Fitting a minibinder to a RelE/ParE family toxin

The surface this binder covers is mostly helical, with a stretch of strand along one edge, and mixes hydrophobic side chains with polar and charged ones. It belongs to a RelE/ParE family toxin from a type II toxin-antitoxin system of Gammaproteobacteria.

Target: MRAYRLSPQAEQTLQDIIGWTIDHFGIDQAVKYKDQLIARLASLAAEEAPHGRPCNILLAGKRHGTDLEYYCEGRHYIIYSNSPDALLVLDFVHGSRDLETIIQDLSKSR

Starting minibinder, 77 residues: MSKKTKELKKILEEALRGEKEFPGNENLVGIVAVIIYKAFKEIGKDISFEEIKKALKKGPEAVQELLDKVEEREKEE

A model of the two together, with the target as the first chain:
């Protein structure tokens, strides 16, 4: 079974998301959302449907490519790269943000 | 055991269920620790984030010790 791992940035972002959810919606909702996100990560790592989409489709017309994928779960995009051995989570991005710009920045900083 | 403490214990148990699928995953310890930290703050207890993380890495007995500390402090007030 393929595992997932969070980058330091993704770990911090997820901590921030859960803390924010507690502050605005309470602990019970934050536990549910944490479990929802974790279950999605496990499903993506196991290569179970539904699958993420290639970030390259957000970069239409661009010549540089990336092996990054994304999946919209709840209120956030999960940004990750695939390898045969692991799913590497790079960050979580709130659904209201400009995903294309963020993907460009994440692709460059790899 | 007080009503607040029973509710905290239930929240802790639910927060830890995802960990059973991924035991020893250091990435998830911090996520669960945020939940526990906020839960302690809600009942007026000042347990450090790092102390909570250390307890989670040790396992359920250490988490129970943190709950016991909360009950002892509550009685002192």
């Amino acid at each position: 079974m393929r595992a997932y791992r969070l980058s330091p940035q993704a770990e911090q972002t997820l901590q921030d998301i859960i803390g924010w959810t507690i502050d605005h919606f309470g602990i019970d909702q934050a536990v549910k959302y944490k479990d929802q996100l974790i279950a999605r990560l496990a499903s993506l790592a196991a290569e179970e449907a539904p699958h993420g989409r290639p970030c390259n489709i957000l970069l239409a017309g661009k010549r540089h490519g990336t092996d990054l994928e994304y999946y919209c779960e709840g209120r956030h995009y999960i940004i990750y790269s695939n390898s045969p051995d692991a799913l590497l989570v790079l960050d979580f991005v709130h659904g209201s943000r400009d995903l294309e710009t963020i993907i460009q920045d994440l692709s460059k900083s790899r | 055991m007080s009503k607040k403490t029973k509710e905290l214990k239930k929240i802790l148990e639910e927060a830890l269920r995802g960990e059973k699928e991924f035991p020893g995953n250091e990435n998830l310890v911090g996520i669960v620790a945020v939940i526990i930290y906020k839960a302690f703050k809600e009942i007026g207890k000042d347990i450090s984030f790092e102390e909570i993380k250390k307890a989670l890495k040790k396992g359920p007995e250490a988490v129970q010790e943190l709950l016991d500390k909360v009950e002892e402090r509550e009685k002192e007030e």

All structures are computer models, and all binding effects are predicted from them, not measured. Each step mutates the best design so far, called the reference, and is compared with it.

Q: Binder E14 grazes target V31, K34 and D35, and binder N25 grazes target Y4. Is predicted binding enhanced by E14L+N25T?

A: No, it is essentially unaltered, and the reference stays. L14 brushes target D28 and V31, while T25 makes no lasting contact. These contacts seem too marginal to matter.

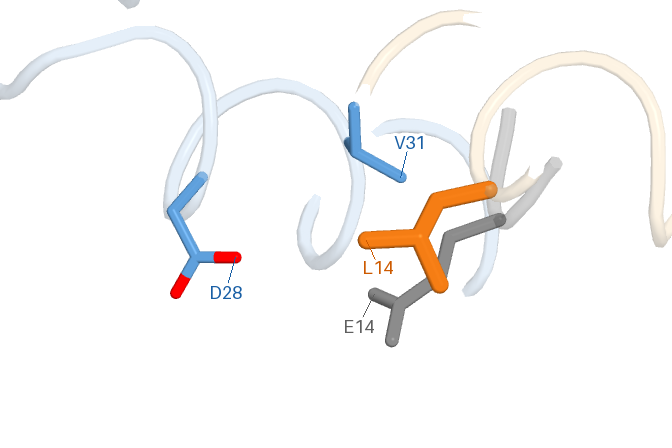
E14L near target D28 and V31, with the old side chain gray, the new one orange and target residues blue. Here and below, any dashes link polar atoms that lie close in one sampled model; the discussion ignores those that don't recur across predictions.

Q: Binder F22 rests on target A42 and binder E42 on target I27, while binder E14 and E26 only skim the surface. Does E14Q+F22H+E26W+E42R make a better predicted binder?

A: No, it is about the same, and is set aside. R42 still meets target I27, Q14 brushes target V31, and H22 and W26 find no partner, suggesting the phenylalanine contact is dispensable.

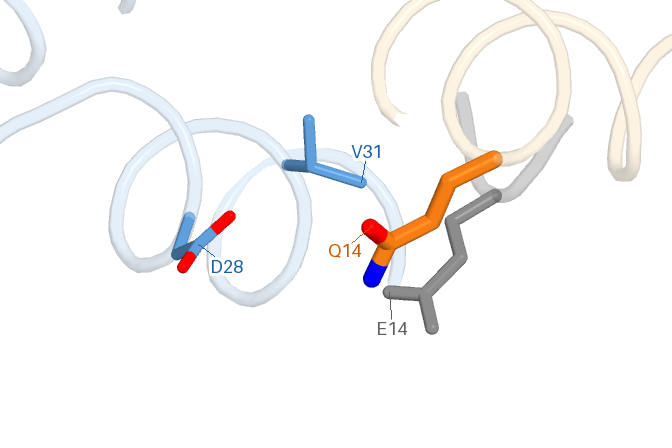
E14Q near target D28 and V31.

Q: Binder E42 lies against target I27. Does E42S lose or gain predicted affinity?

A: Neither, so E42 stays. The shorter serine hardly reaches target I27, so that contact probably contributes little.

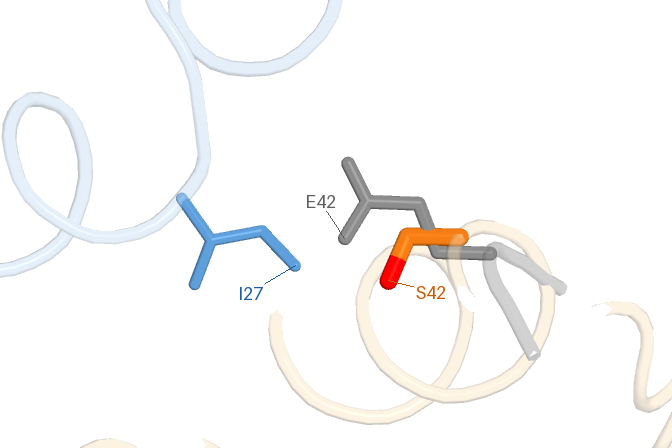
E42S beside target I27.

Q: Binder I31, in helix 2, sits against target L14, Q15 and K34. What happens to binding with I31V?

A: Predicted binding increases, making this the reference. Valine keeps those partners and adds target I18. One carbon smaller, it may let the helix settle more snugly.

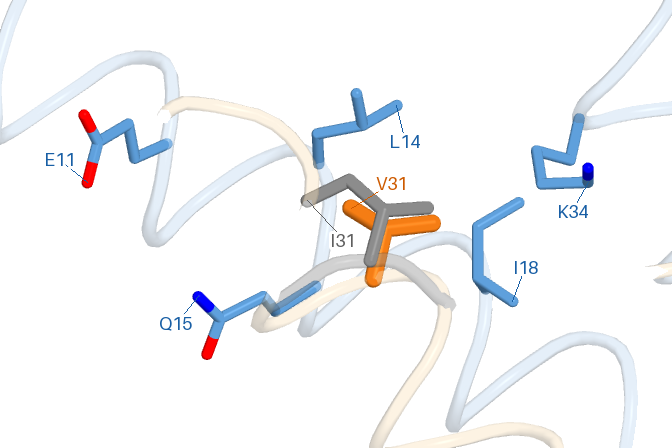
I31V among target E11, L14, Q15, I18 and K34.

Q: Binder E14 lies near the like-charged target D28, while binder E7, V32 and V63 have no stable target contact. Is predicted binding enhanced by E7R+E14K+V32Y+V63L?

A: Yes, and all four carry forward. K14 forms a salt bridge with target D28 and Y32 leans on target K34, while R7 and L63 stay unengaged. Charge matching and added packing are both plausible causes.

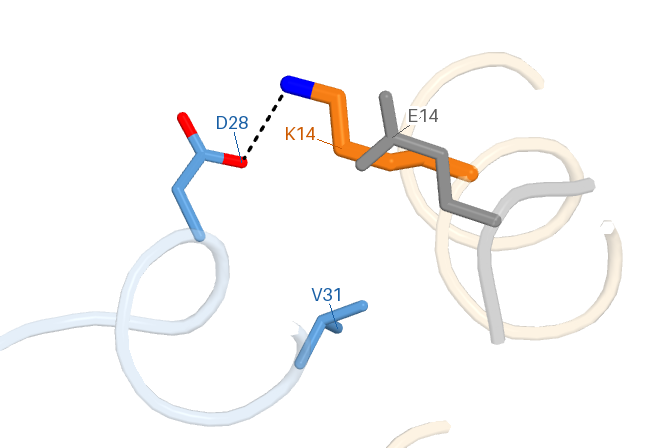
E14K near target D28 and V31.

Q: Binder G18 has no regular partner, and binder N25 brushes target Y4. Does G18E+N25L make a better predicted binder?

A: No, it is much the same, and the reference stands. L25 is unengaged, and E18 approaches the like-charged target D35. Binder R7 takes over target I27 and D28 from binder I11 and K14, the latter now near target K34, and binder A15 loses its backbone hydrogen bond to that lysine. Gains and losses may cancel.

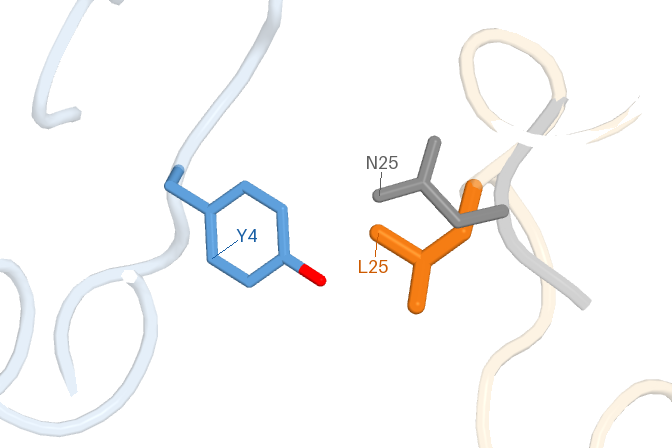
N25L near target Y4.

Q: Binder N27 hydrogen-bonds to target E11 and the L6 backbone, while binder K38 rests on target I22 and pairs with target D23. Does N27P+K38Q lose or gain affinity?

A: It loses predicted affinity and is dropped. P27 touches target L6 without either hydrogen bond. Q38 meets target I22 and I27, and binder E42 also reaches that I27. Neutral glutamine cannot keep the salt bridge, a likely cost, though neither mutation is tested alone.

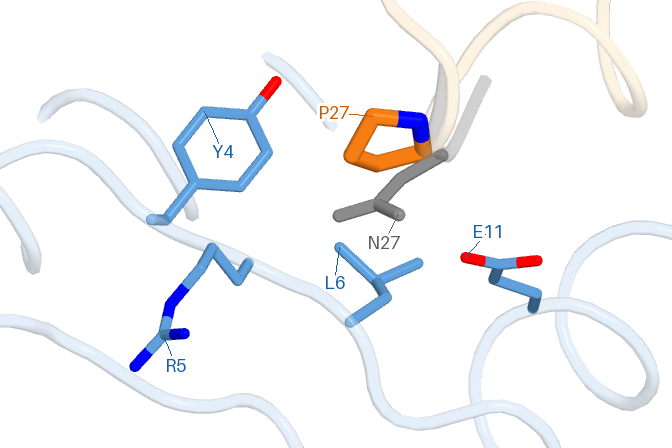
N27P beside target Y4, R5, L6 and E11.

Q: Binder K14 and K38 pair with target D28 and D23, binder I35 contacts target I18, V31 and K34, and binder F49 grazes target Q15. What happens with K14E+I35V+K38R+F49L?

A: Predicted binding stays put, as does the reference. R38 preserves the bridge to target D23, V35 retains only target K34, and E14 and L49 touch little or nothing. Binder R7 picks up target I27 and D28, perhaps offsetting the losses.

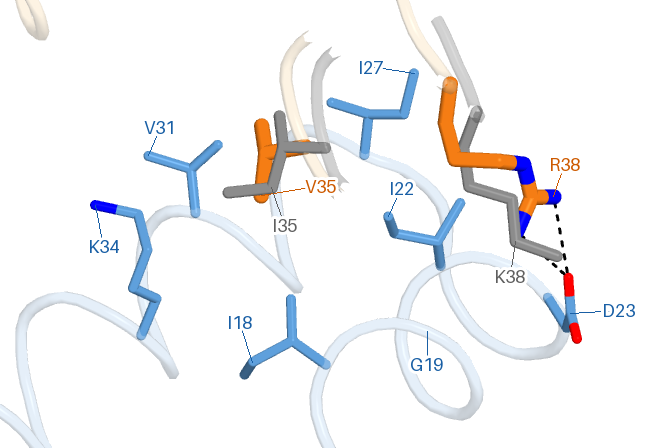
I35V+K38R among target I18, I22, D23, V31 and K34.

Q: Binder N27 hydrogen-bonds to target L6 and E11, while binder E51 is unengaged. Is predicted binding enhanced by N27E+E51D?

A: No, it is essentially unaltered, and neither is kept. D51 remains unengaged. E27 holds the target L6 backbone and adds contact with target R5, but repulsion from target E11 may cancel any benefit.

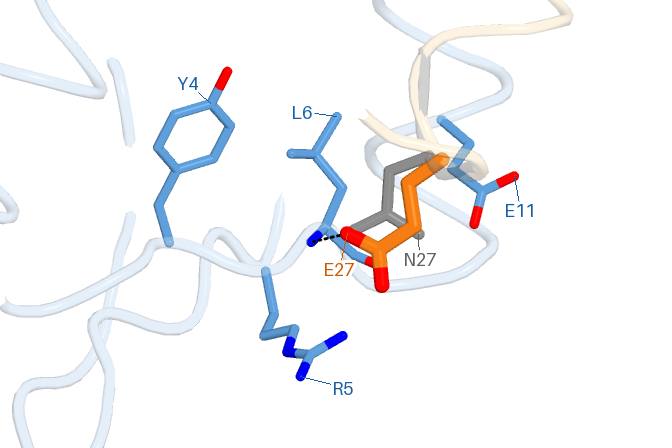
N27E beside target Y4, R5, L6 and E11.

Q: Binder K3 makes no lasting target contact. Does K3E make a better predicted binder?

A: No, it is about the same, so K3 stays. Binder E42 now meets target I27, but E3 itself seems too remote for its charge to matter.

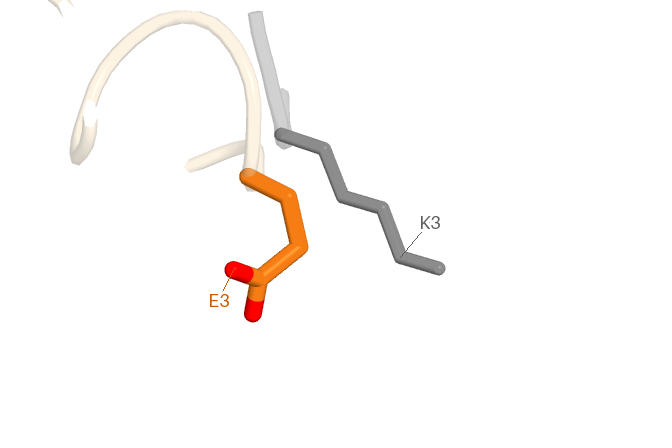
K3E, with no target residue close enough to draw.

Q: Binder K10 and G18, both in helix 1, lack stable target contacts. Does K10R+G18E lose or gain affinity?

A: It gains predicted affinity and becomes the reference. Binder R10 and R7 both pair with target D28, and E18 pairs with target K34 despite nearby target D35. Binder K14 shifts to target V31, binder R7 replaces I11 on target I27, and binder A15 loses its hydrogen bond. The extra salt bridges probably help. G18E brings no gain alongside N25L, which hints at R10 or the combination.

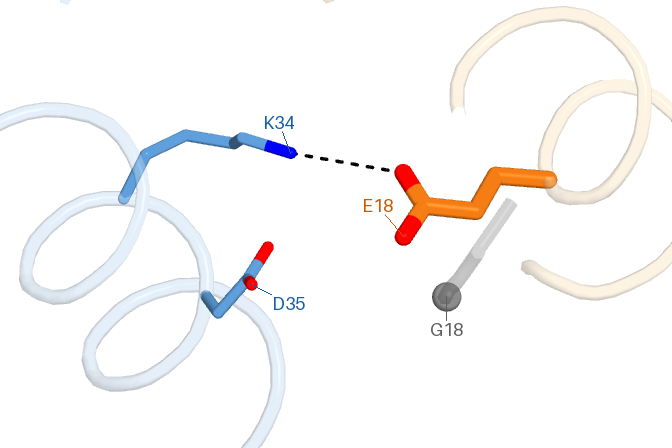
G18E near target K34 and D35, with the old binder laid onto the new pose.

Q: Binder K4 is unengaged, while binder N27 contacts target R5 and hydrogen-bonds to target L6 and E11. What happens with K4P+N27P?

A: Predicted binding increases, and both prolines join the reference. P4 has no target partner, while P27 lies against target Y4 and L6. Binder Y32 settles on target K34 as binder E18 loses its bridge. Proline may steady the start of a helix, and the earlier loss with N27P may owe more to K38Q, although the backgrounds differ.

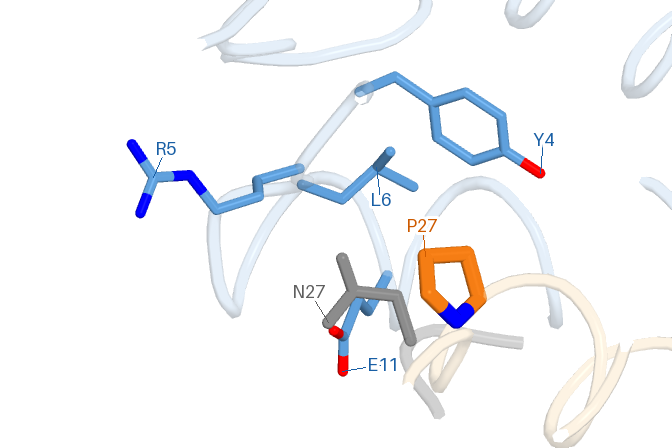
N27P beside target Y4, R5, L6 and E11.

Q: Binder E26 and G30 graze target E11 and Q15 respectively, binder V34 rests on target Q15, and binder I35 on target I18, V31 and K34. Is predicted binding enhanced by E26R+G30S+V34H+I35Y?

A: No, it is greatly diminished, and the reference stays. No reliable bound structure emerges, so the new contacts are unknown. Larger side chains at binder positions 30, 34 and 35 may crowd a close-fitting face.

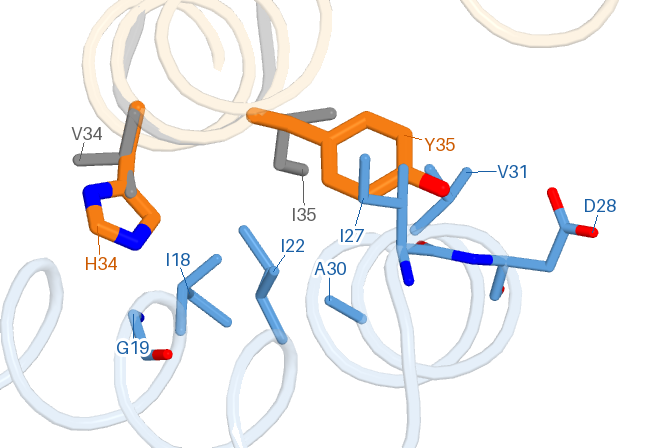
V34H+I35Y near target I18, G19, I22 and V31, with the variant laid onto the earlier design's pose.

Q: Binder I11 now sits on target V31, and binder F22 has no regular partner. Does I11V+F22N make a better predicted binder?

A: No, a worse one, and it is dropped. V11 only brushes target I27, and N22 is unengaged. Binder N25 loses a hydrogen bond to target Y4, and binder I35 leaves target K34, though binder E18 regains its bridge. Looser packing may be responsible.

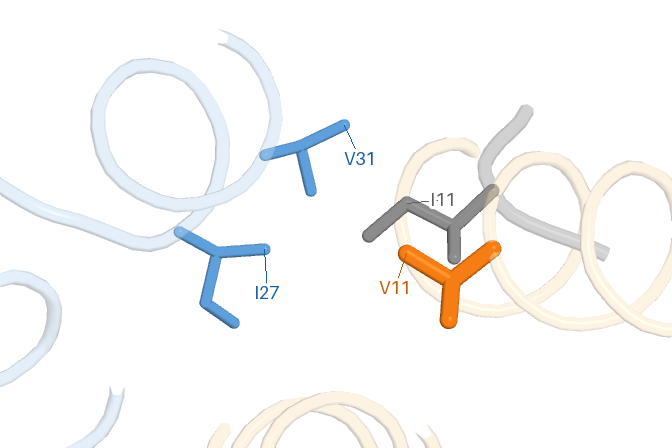
I11V near target I27 and V31.

Q: Binder P27 lies on target Y4 and L6, while binder Y32 leans on and hydrogen-bonds to target K34. Does P27E+Y32N lose or gain affinity?

A: It loses predicted affinity, and the reference holds. E27 touches target Y4, pairs with target R5 and bonds to the target L6 backbone. N32 keeps a hydrogen bond to target K34 but not the packing, and binder N25 loses its bond to target Y4. The new polar contacts apparently cannot replace what the rings supply.

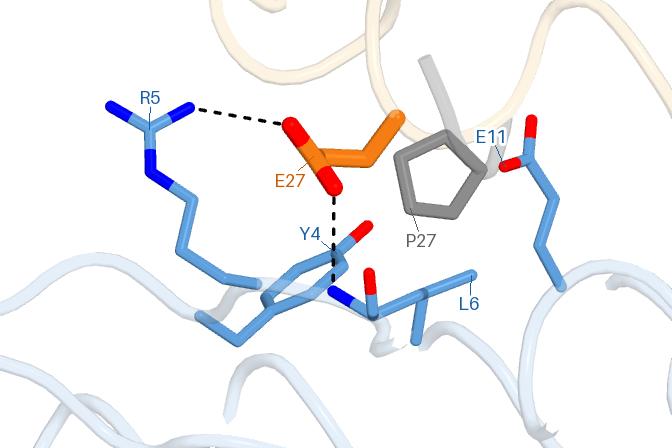
P27E beside target Y4, R5, L6 and E11.

Q: Binder L28 rests against target I38, and binder F49 grazes target Q15. What happens with L28S+F49Y?

A: Predicted binding decreases sharply, and neither is kept. Y49 hydrogen-bonds to target Q15, but S28 makes no lasting contact. Losing leucine's hydrophobic contact is the likelier cause, though it is not isolated.

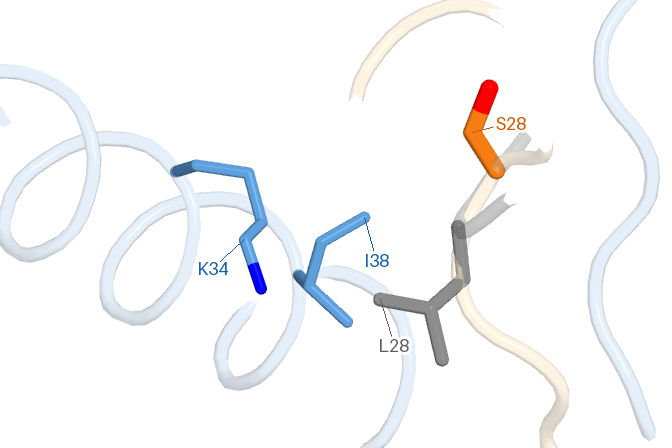
L28S near target K34 and I38.

The best design overall carries K4P+E7R+K10R+E14K+G18E+N27P+I31V+V32Y+V63L. It is predicted to bind far better than the start, with a confidently modelled interface.

Final sequence: MSKPTKRLKRILEKALREEKEFPGNEPLVGVYAVIIYKAFKEIGKDISFEEIKKALKKGPEALQELLDKVEEREKEE

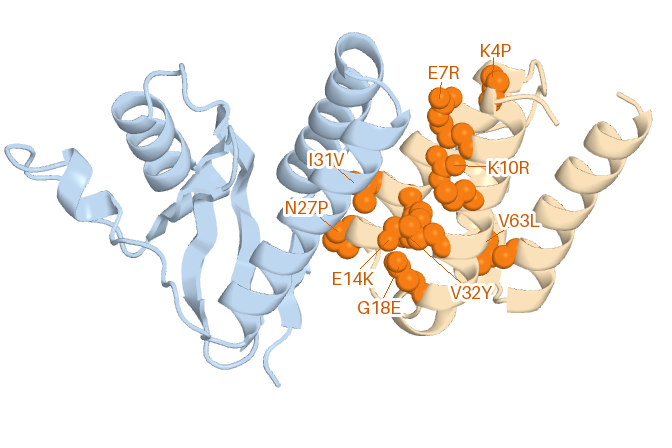
The whole final complex, with the target pale blue, the binder pale orange and side chains that differ from the start as orange spheres.

The predictions favor a compact hydrophobic face on binder helix 2, where V31, V34 and I35 together cover target L14, Q15, I18, V31 and K34. Valine at binder position 31 is the only gain traced to a single mutation. Around this core, they favor binder P27 on target Y4 and L6, binder L28 on target I38, binder Y32 on target K34, and lysine or arginine at binder position 38 to pair with target D23. On helix 1, they favor positive side chains at 7, 10 and 14, facing target D28 and D35, with binder I11 against target V31.

The predictions disfavor variants that add bulk around binder positions 30, 34 and 35, shrink the side chains at 11, 28 or 32, or remove the charge at 38, although each of these warnings comes from combined mutations. In these models, an added hydrogen bond or salt bridge is no dependable substitute for lost hydrophobic packing.